Q: The target is the head-tail connector protein from Anaerotignum: MKVSEITVKDCLEYCRAEADAETERFLQNALAAAKSYIKSRNAIDDAYMDDHEDLSIVVYILVADMYDNRSMTVTNGKENPTATTILKLHDKNFL

The starting minibinder is: SKVEKLRKQLKKTDDPDEAAKLLNQIIDEALAEFKAEKAAAGDDKKKIKEAMLKQNYAIIFSAHRVIMKFGAKLRRKFNDKVANTMQEIMDMV

A model of the two together, with the target as the first chain:
Amino acid sequence: MKVSEITVKDCLEYCRAEADAETERFLQNALAAAKSYIKSRNAIDDAYMDDHEDLSIVVYILVADMYDNRSMTVTNGKENPTATTILKLHDKNFL
Amino acid sequence: SKVEKLRKQLKKTDDPDEAAKLLNQIIDEALAEFKAEKAAAGDDKKKIKEAMLKQNYAIIFSAHRVIMKFGAKLRRKFNDKVANTMQEIMDMV
């Protein structure tokens, strides 16, 4: 699944969240924040993210962390270690 | 490869306890296979990087499949093992 194909419904299922208007609005904003975070952190664009399906896993992780903490802060001072490890594969000088 | 056989079994598994066992095996075997591939590659850094990517992708996509199918308890259970094993493989490159 490409990053651009991830829906709010997909995020609800991943988080095991109840489908109500408040939760869906939260997840819609969390999904946008996760994408912006990845693009800024790794200096990449939407096309790059859609070409690398492992980045979809990072989006899910970040959305789930924001949902679990009820915070729009993508990291709360500490990036998720699995997300960090995947994102390192996409650091400019790693590959 | 043994990793690919285990991943095929994981796709067919409907039991969360069996899926957890298979995921543990996939992570452990991916590390073992990487070490063998690194040893066989010698000084060929391109082959070593390709082996690292193959095994790390096997780990993370297998973990994601388990989490998507069986839920958040397994996400928290495996988060450290996935990250630590992927990092160990990356450190050997």

All structures and outcomes here are a structural model's predictions, plausible but unconfirmed by experiment.

What does I60Q+D80L do to the binder?

A: Predicted binding is about the same, so the starting design remains the template, the design each candidate is built on and compared with. On helix 3, Q60 keeps isoleucine's contacts with target I57 and I86 and adds D54. On helix 4, L80 rests on target P81, which aspartate only grazes. Meanwhile, binder Y57 loses its hydrogen bond to target D54.

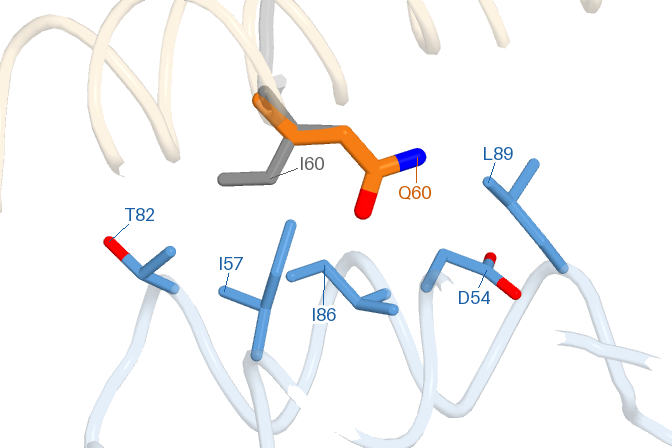
I60Q is shown with target D54, I57, T82, I86 and L89, with the old side chain gray, the new one orange and target residues blue. Throughout, dashed lines are the polar contacts of just the one model drawn; the discussion ignores those that don't recur across predictions.

Q: What about A63M, on helix 3?

A: This is a far better predicted binder and becomes the template. Alanine makes no consistent contact, whereas methionine reaches target T82, and binder M86 now also meets target I86 and L89. The long, flexible, nonpolar side chain probably fills space that alanine leaves empty.

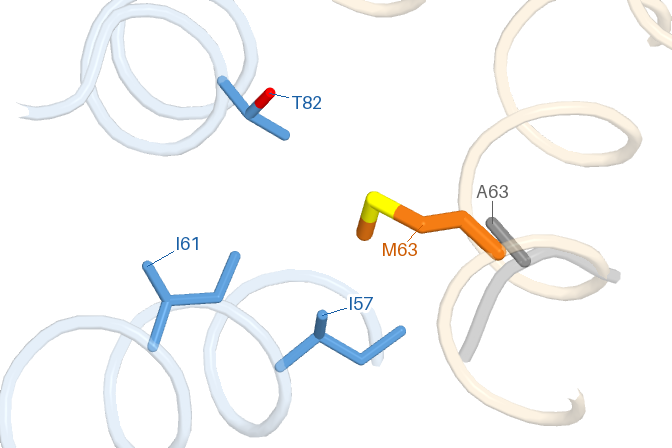
A63M is shown near target I57, I61 and T82.

Q: How does F61Y+N79D fare?

A: It makes a far poorer predicted binder. On helix 3, F61 lies against target E53, D54 and I57, but tyrosine retains only D54. On helix 4, D79 keeps asparagine's hydrogen bonds to target T82 and adds one to N80, but loses the packing against P81. This candidate alone cannot separate the two effects.

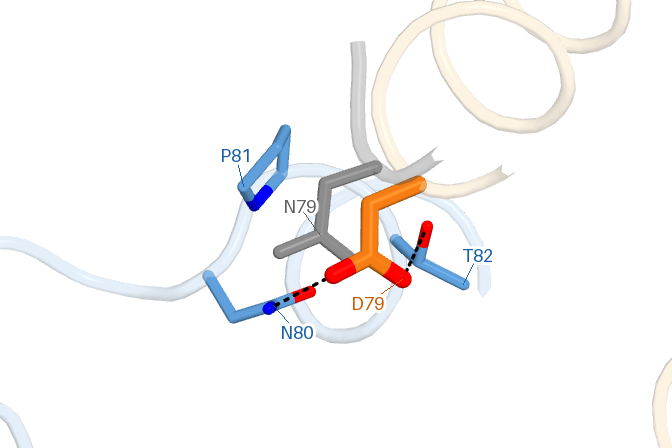
N79D appears beside target N80, P81 and T82.

Q: And N79D by itself?

A: The result is a poorer predicted binder, though less so than the pair, suggesting that F61Y adds its own cost. Aspartate again trades packing on target P81 for a hydrogen bond to N80, and binder H64 loses target Y14 and Y60. A neutral amide may suit this spot because a charge is costly to shield from water.

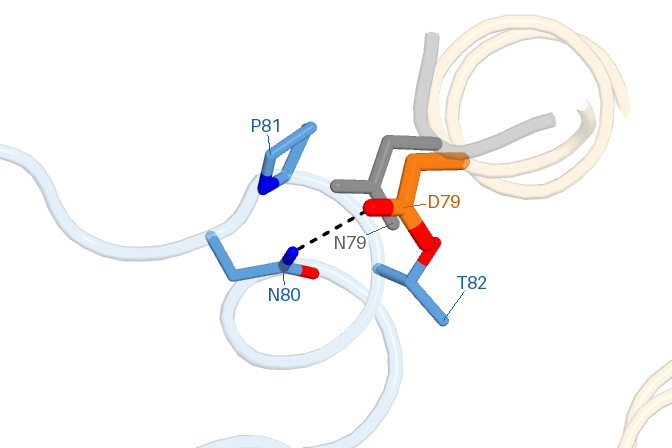
The single substitution N79D is drawn with target N80, P81 and T82.

Q: What happens with F61L+K69R, both on helix 3?

A: That gives a poorer predicted binder. Leucine only brushes target E53 and I57, where phenylalanine's broad ring covers both and D54 as well. Binder position 69 hardly reaches target R16 as either lysine or arginine, so the lost ring is the likelier cause.

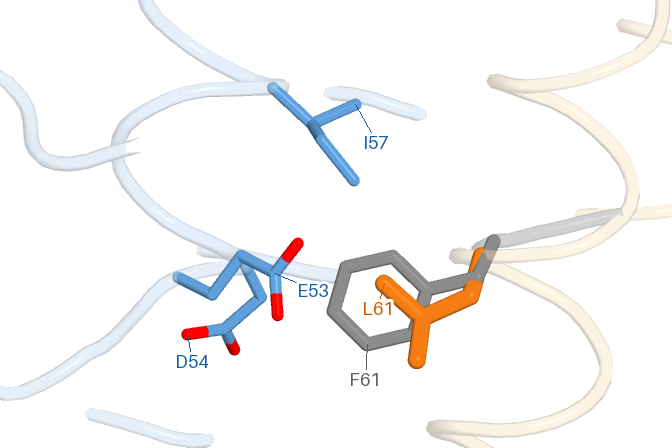
F61L is shown with target E53, D54 and I57.

Q: What is the effect of K46E?

A: Predicted binding is essentially unchanged, and the template stays. Neither residue at this helix 3 position makes lasting contact with the target, which probably explains why reversing the charge matters so little.

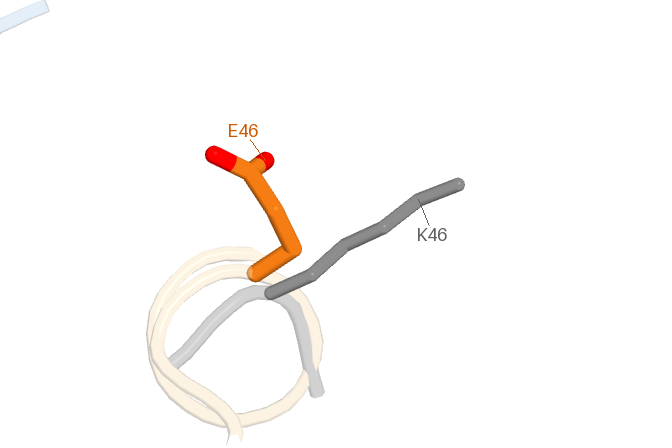
K46E is shown with no target residue near enough to draw.

Q: And L53M+Y57F, on the same helix?

A: This is a comparable predicted binder and is not carried forward. Methionine, like leucine, only skims target L89. Phenylalanine sits against target D54 just as tyrosine does. In this template Y57 has no hydrogen bond to that aspartate, so its hydroxyl seems dispensable.

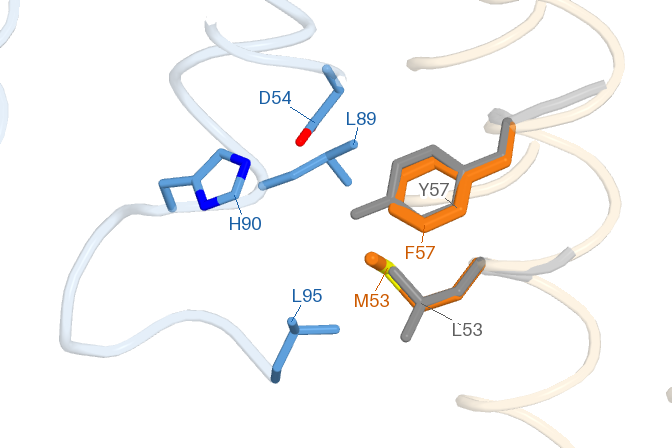
L53M+Y57F is drawn with target D54, L89, H90 and L95.

Q: How does H64D+D80M compare?

A: It is a far poorer predicted binder. On helix 3, H64 nestles against target Y14, I57 and Y60, while aspartate keeps only I57. Binder M68 also loses target Y14 and its backbone hydrogen bond to target R16. M80 gains packing on target P81, much as leucine does in an earlier candidate, so suspicion falls mainly on the short, charged D64 in a largely aromatic site.

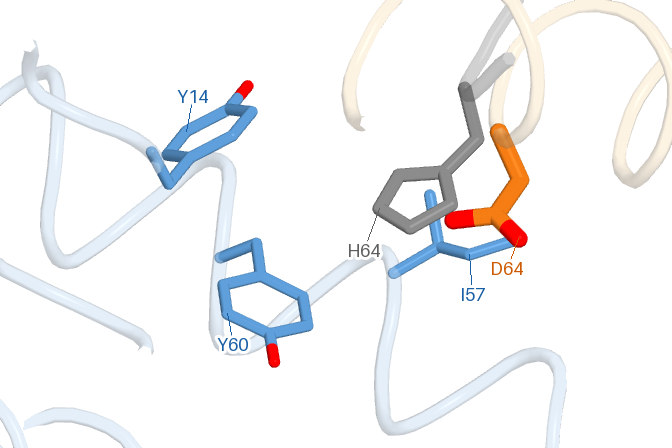
H64D appears with target Y14, I57 and Y60.

Q: What does H64W do at that position?

A: It too yields a far poorer predicted binder. Tryptophan keeps target Y14, I57 and Y60, so its own contacts do not explain the drop. Binder I60 loses target I57, however, and binder M68 loses its backbone bond to target R16. The larger ring may be displacing its neighbours.

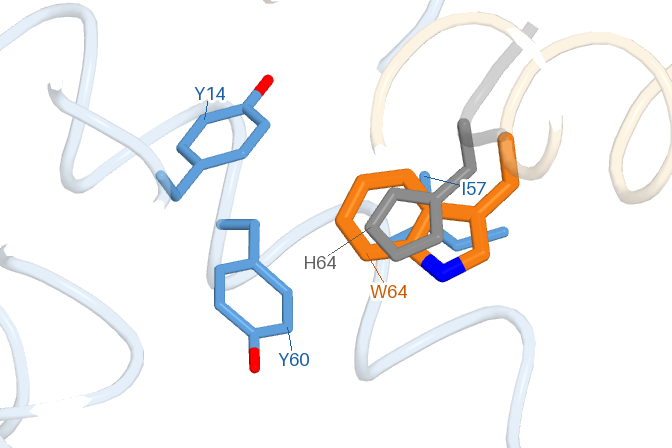
H64W is shown among target Y14, I57 and Y60.

Q: What about M90A, on helix 4?

A: The candidate is a far poorer predicted binder. M90 lies against target K88, L89 and F94, and with alanine there the binder cannot be placed reliably on the target. The new contacts are therefore unknown, but methionine's long nonpolar side chain probably anchors this end of the interface.

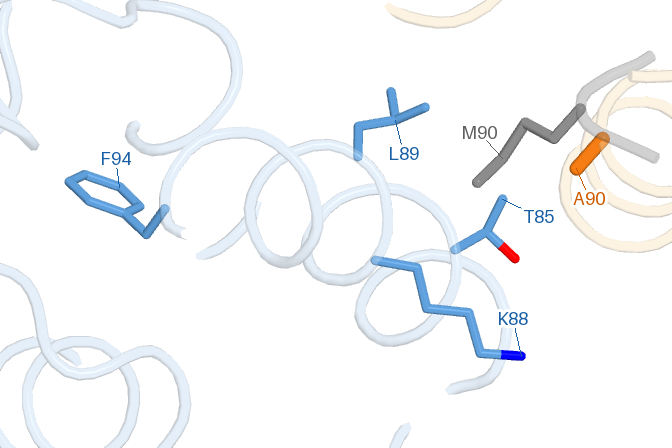
M90A is drawn with target T85, K88, L89 and F94.

Q: Where does F61N+N79D land?

A: Together they make a far poorer predicted binder. The small, polar N61 holds none of phenylalanine's contacts, D79 again hydrogen-bonds to target N80 and T82, and binder M63 loses target T82. The drop exceeds that of N79D alone, which again points to a need for phenylalanine at binder position 61.

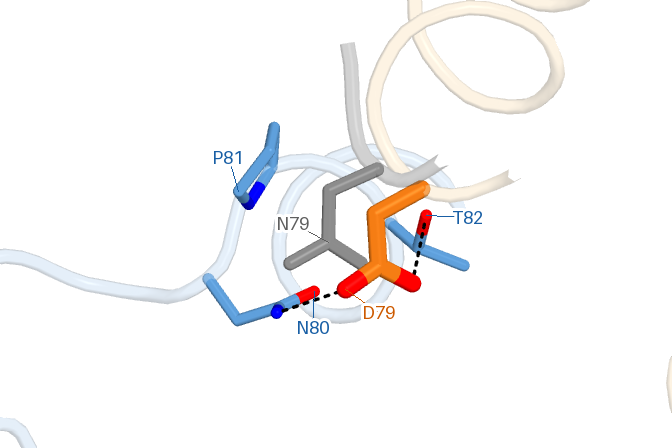
N79D is pictured next to target N80, P81 and T82.

Q: And G71E, in the loop between helices 3 and 4?

A: A far poorer predicted binder results. Glutamate, like glycine, only grazes target R16 and forms no salt bridge. Elsewhere some hydrogen bonds appear, while binder M86 loses target L89. The contacts do not account for so large a drop; the turn may need glycine's backbone freedom.

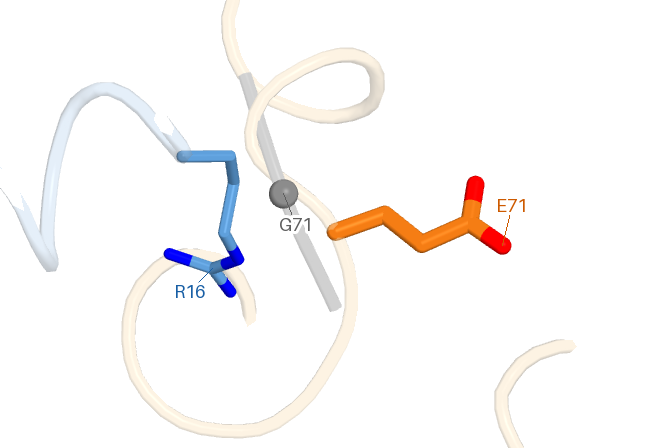
G71E is shown near target R16.

Q: What comes of I67G+Q87D?

A: It is a better predicted binder and becomes the template, with A63M retained. On helix 4, D87 turns glutamine's hydrogen bond to target K88 into a salt bridge. On helix 3, G67 gives up most of isoleucine's contact with target Y14, while binder A72 gains a backbone-to-backbone hydrogen bond with that tyrosine. Binder Y57 regains its hydrogen bond to target D54, although binder M52, F61 and H64 each lose some packing. Charge pairing may help, and glycine may let the backbone come closer, but neither substitution is tested alone.

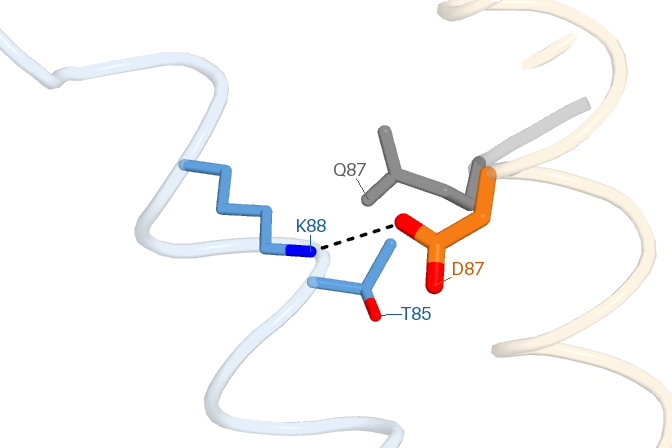
Q87D appears with target T85 and K88.

Q: How does N56I, on helix 3, fare?

A: It is an equivalent predicted binder, so N56 stays. Isoleucine settles against target L89, which asparagine scarcely reaches. Hydrogen bonds from binder Y57 to target D54 and from binder N79 to target T82 disappear, perhaps offsetting that gain.

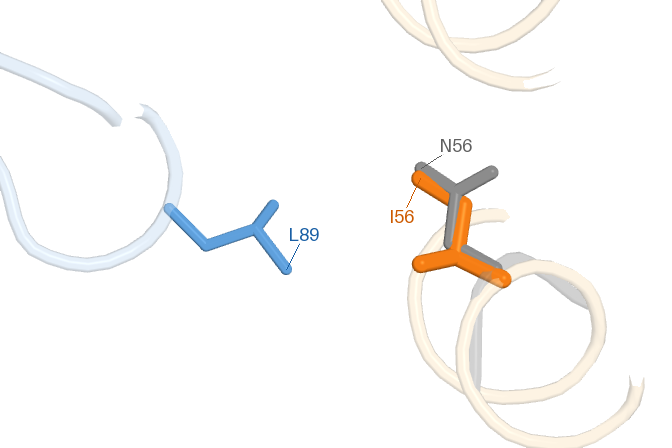
N56I is drawn beside target L89.

Q: What about I60V+R75Q?

A: This pair gives a poorer predicted binder. V60 still contacts target I57 and I86, with a smaller side chain. On helix 4, Q75 keeps arginine's hydrogen bond to target Y14 and leans on that residue, but no longer reaches target I61. Binder V82 also loses target T82. Shortening either side chain could loosen the fit.

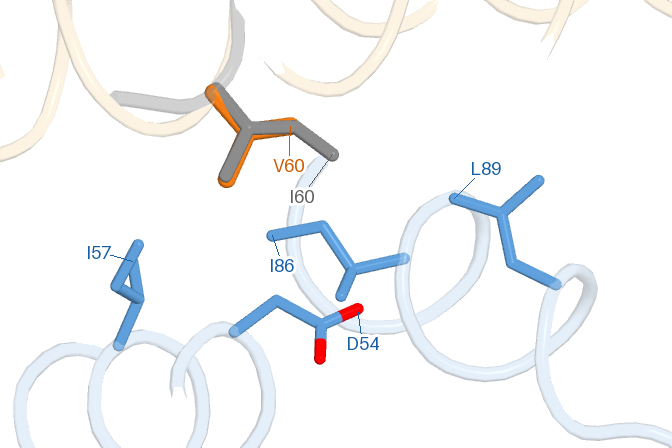
I60V is shown with target D54, I57, I86 and L89.

Q: And F61K+H64M?

A: That is a far poorer predicted binder. Lysine loses phenylalanine's packing on target I57 and only brushes target E53, despite their opposite charges. M64 keeps target I57 and Y60 and adds Y14. Losing F61 fits the earlier pattern, though H64M may contribute too.

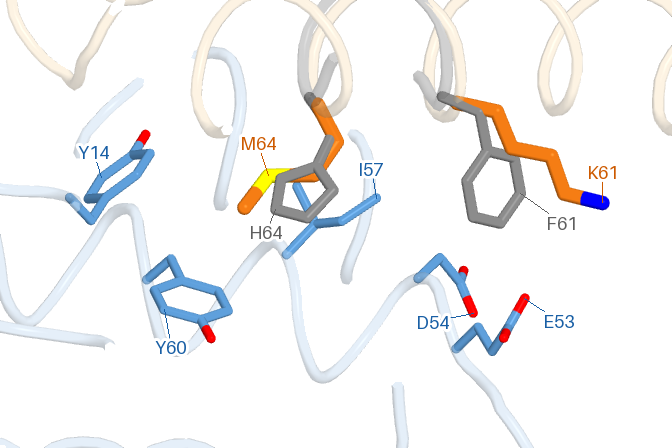
F61K+H64M appears with target Y14, E53, D54, I57 and Y60.

Q: Which design is best overall?

A: The one carrying A63M+I67G+Q87D, a far better predicted binder than the start, with a confidently modelled interface. Its sequence is: SKVEKLRKQLKKTDDPDEAAKLLNQIIDEALAEFKAEKAAAGDDKKKIKEAMLKQNYAIIFSMHRVGMKFGAKLRRKFNDKVANTMDEIMDMV

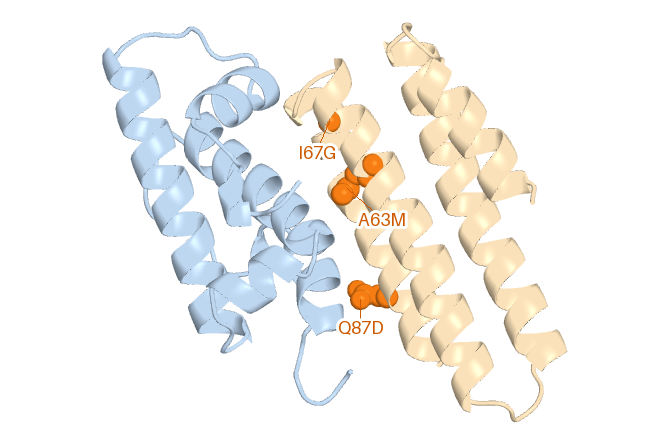
The whole final complex is shown with the target pale blue, the binder pale orange and the side chains changed by A63M+I67G+Q87D as orange spheres.

Q: What does this target want from a binder?

A: The predictions favor well-fitted, mostly nonpolar packing from helices 3 and 4. Binder I60, F61 and H64 gather around target I57, binder M63 reaches target T82, and binder M86 and M90 cover target T85, I86, L89 and F94. The methionines at 63 and 90 and the histidine at 64 have direct support from single substitutions. Phenylalanine appears preferred at 61, though it is only ever changed alongside another residue.

Around that core, they favor a neutral N79 hydrogen-bonding to target T82 and a glycine at binder position 71. They also favor G67 together with an acidic D87 facing target K88, and I60 together with a long R75 reaching target Y14 and I61.

They disfavor aspartate at binder positions 64 and 79, tryptophan at 64, glutamate at 71 and alanine at 90. An added contact or hydrogen bond does not by itself make a better predicted binder, so each substitution is best judged by what happens across the whole interface.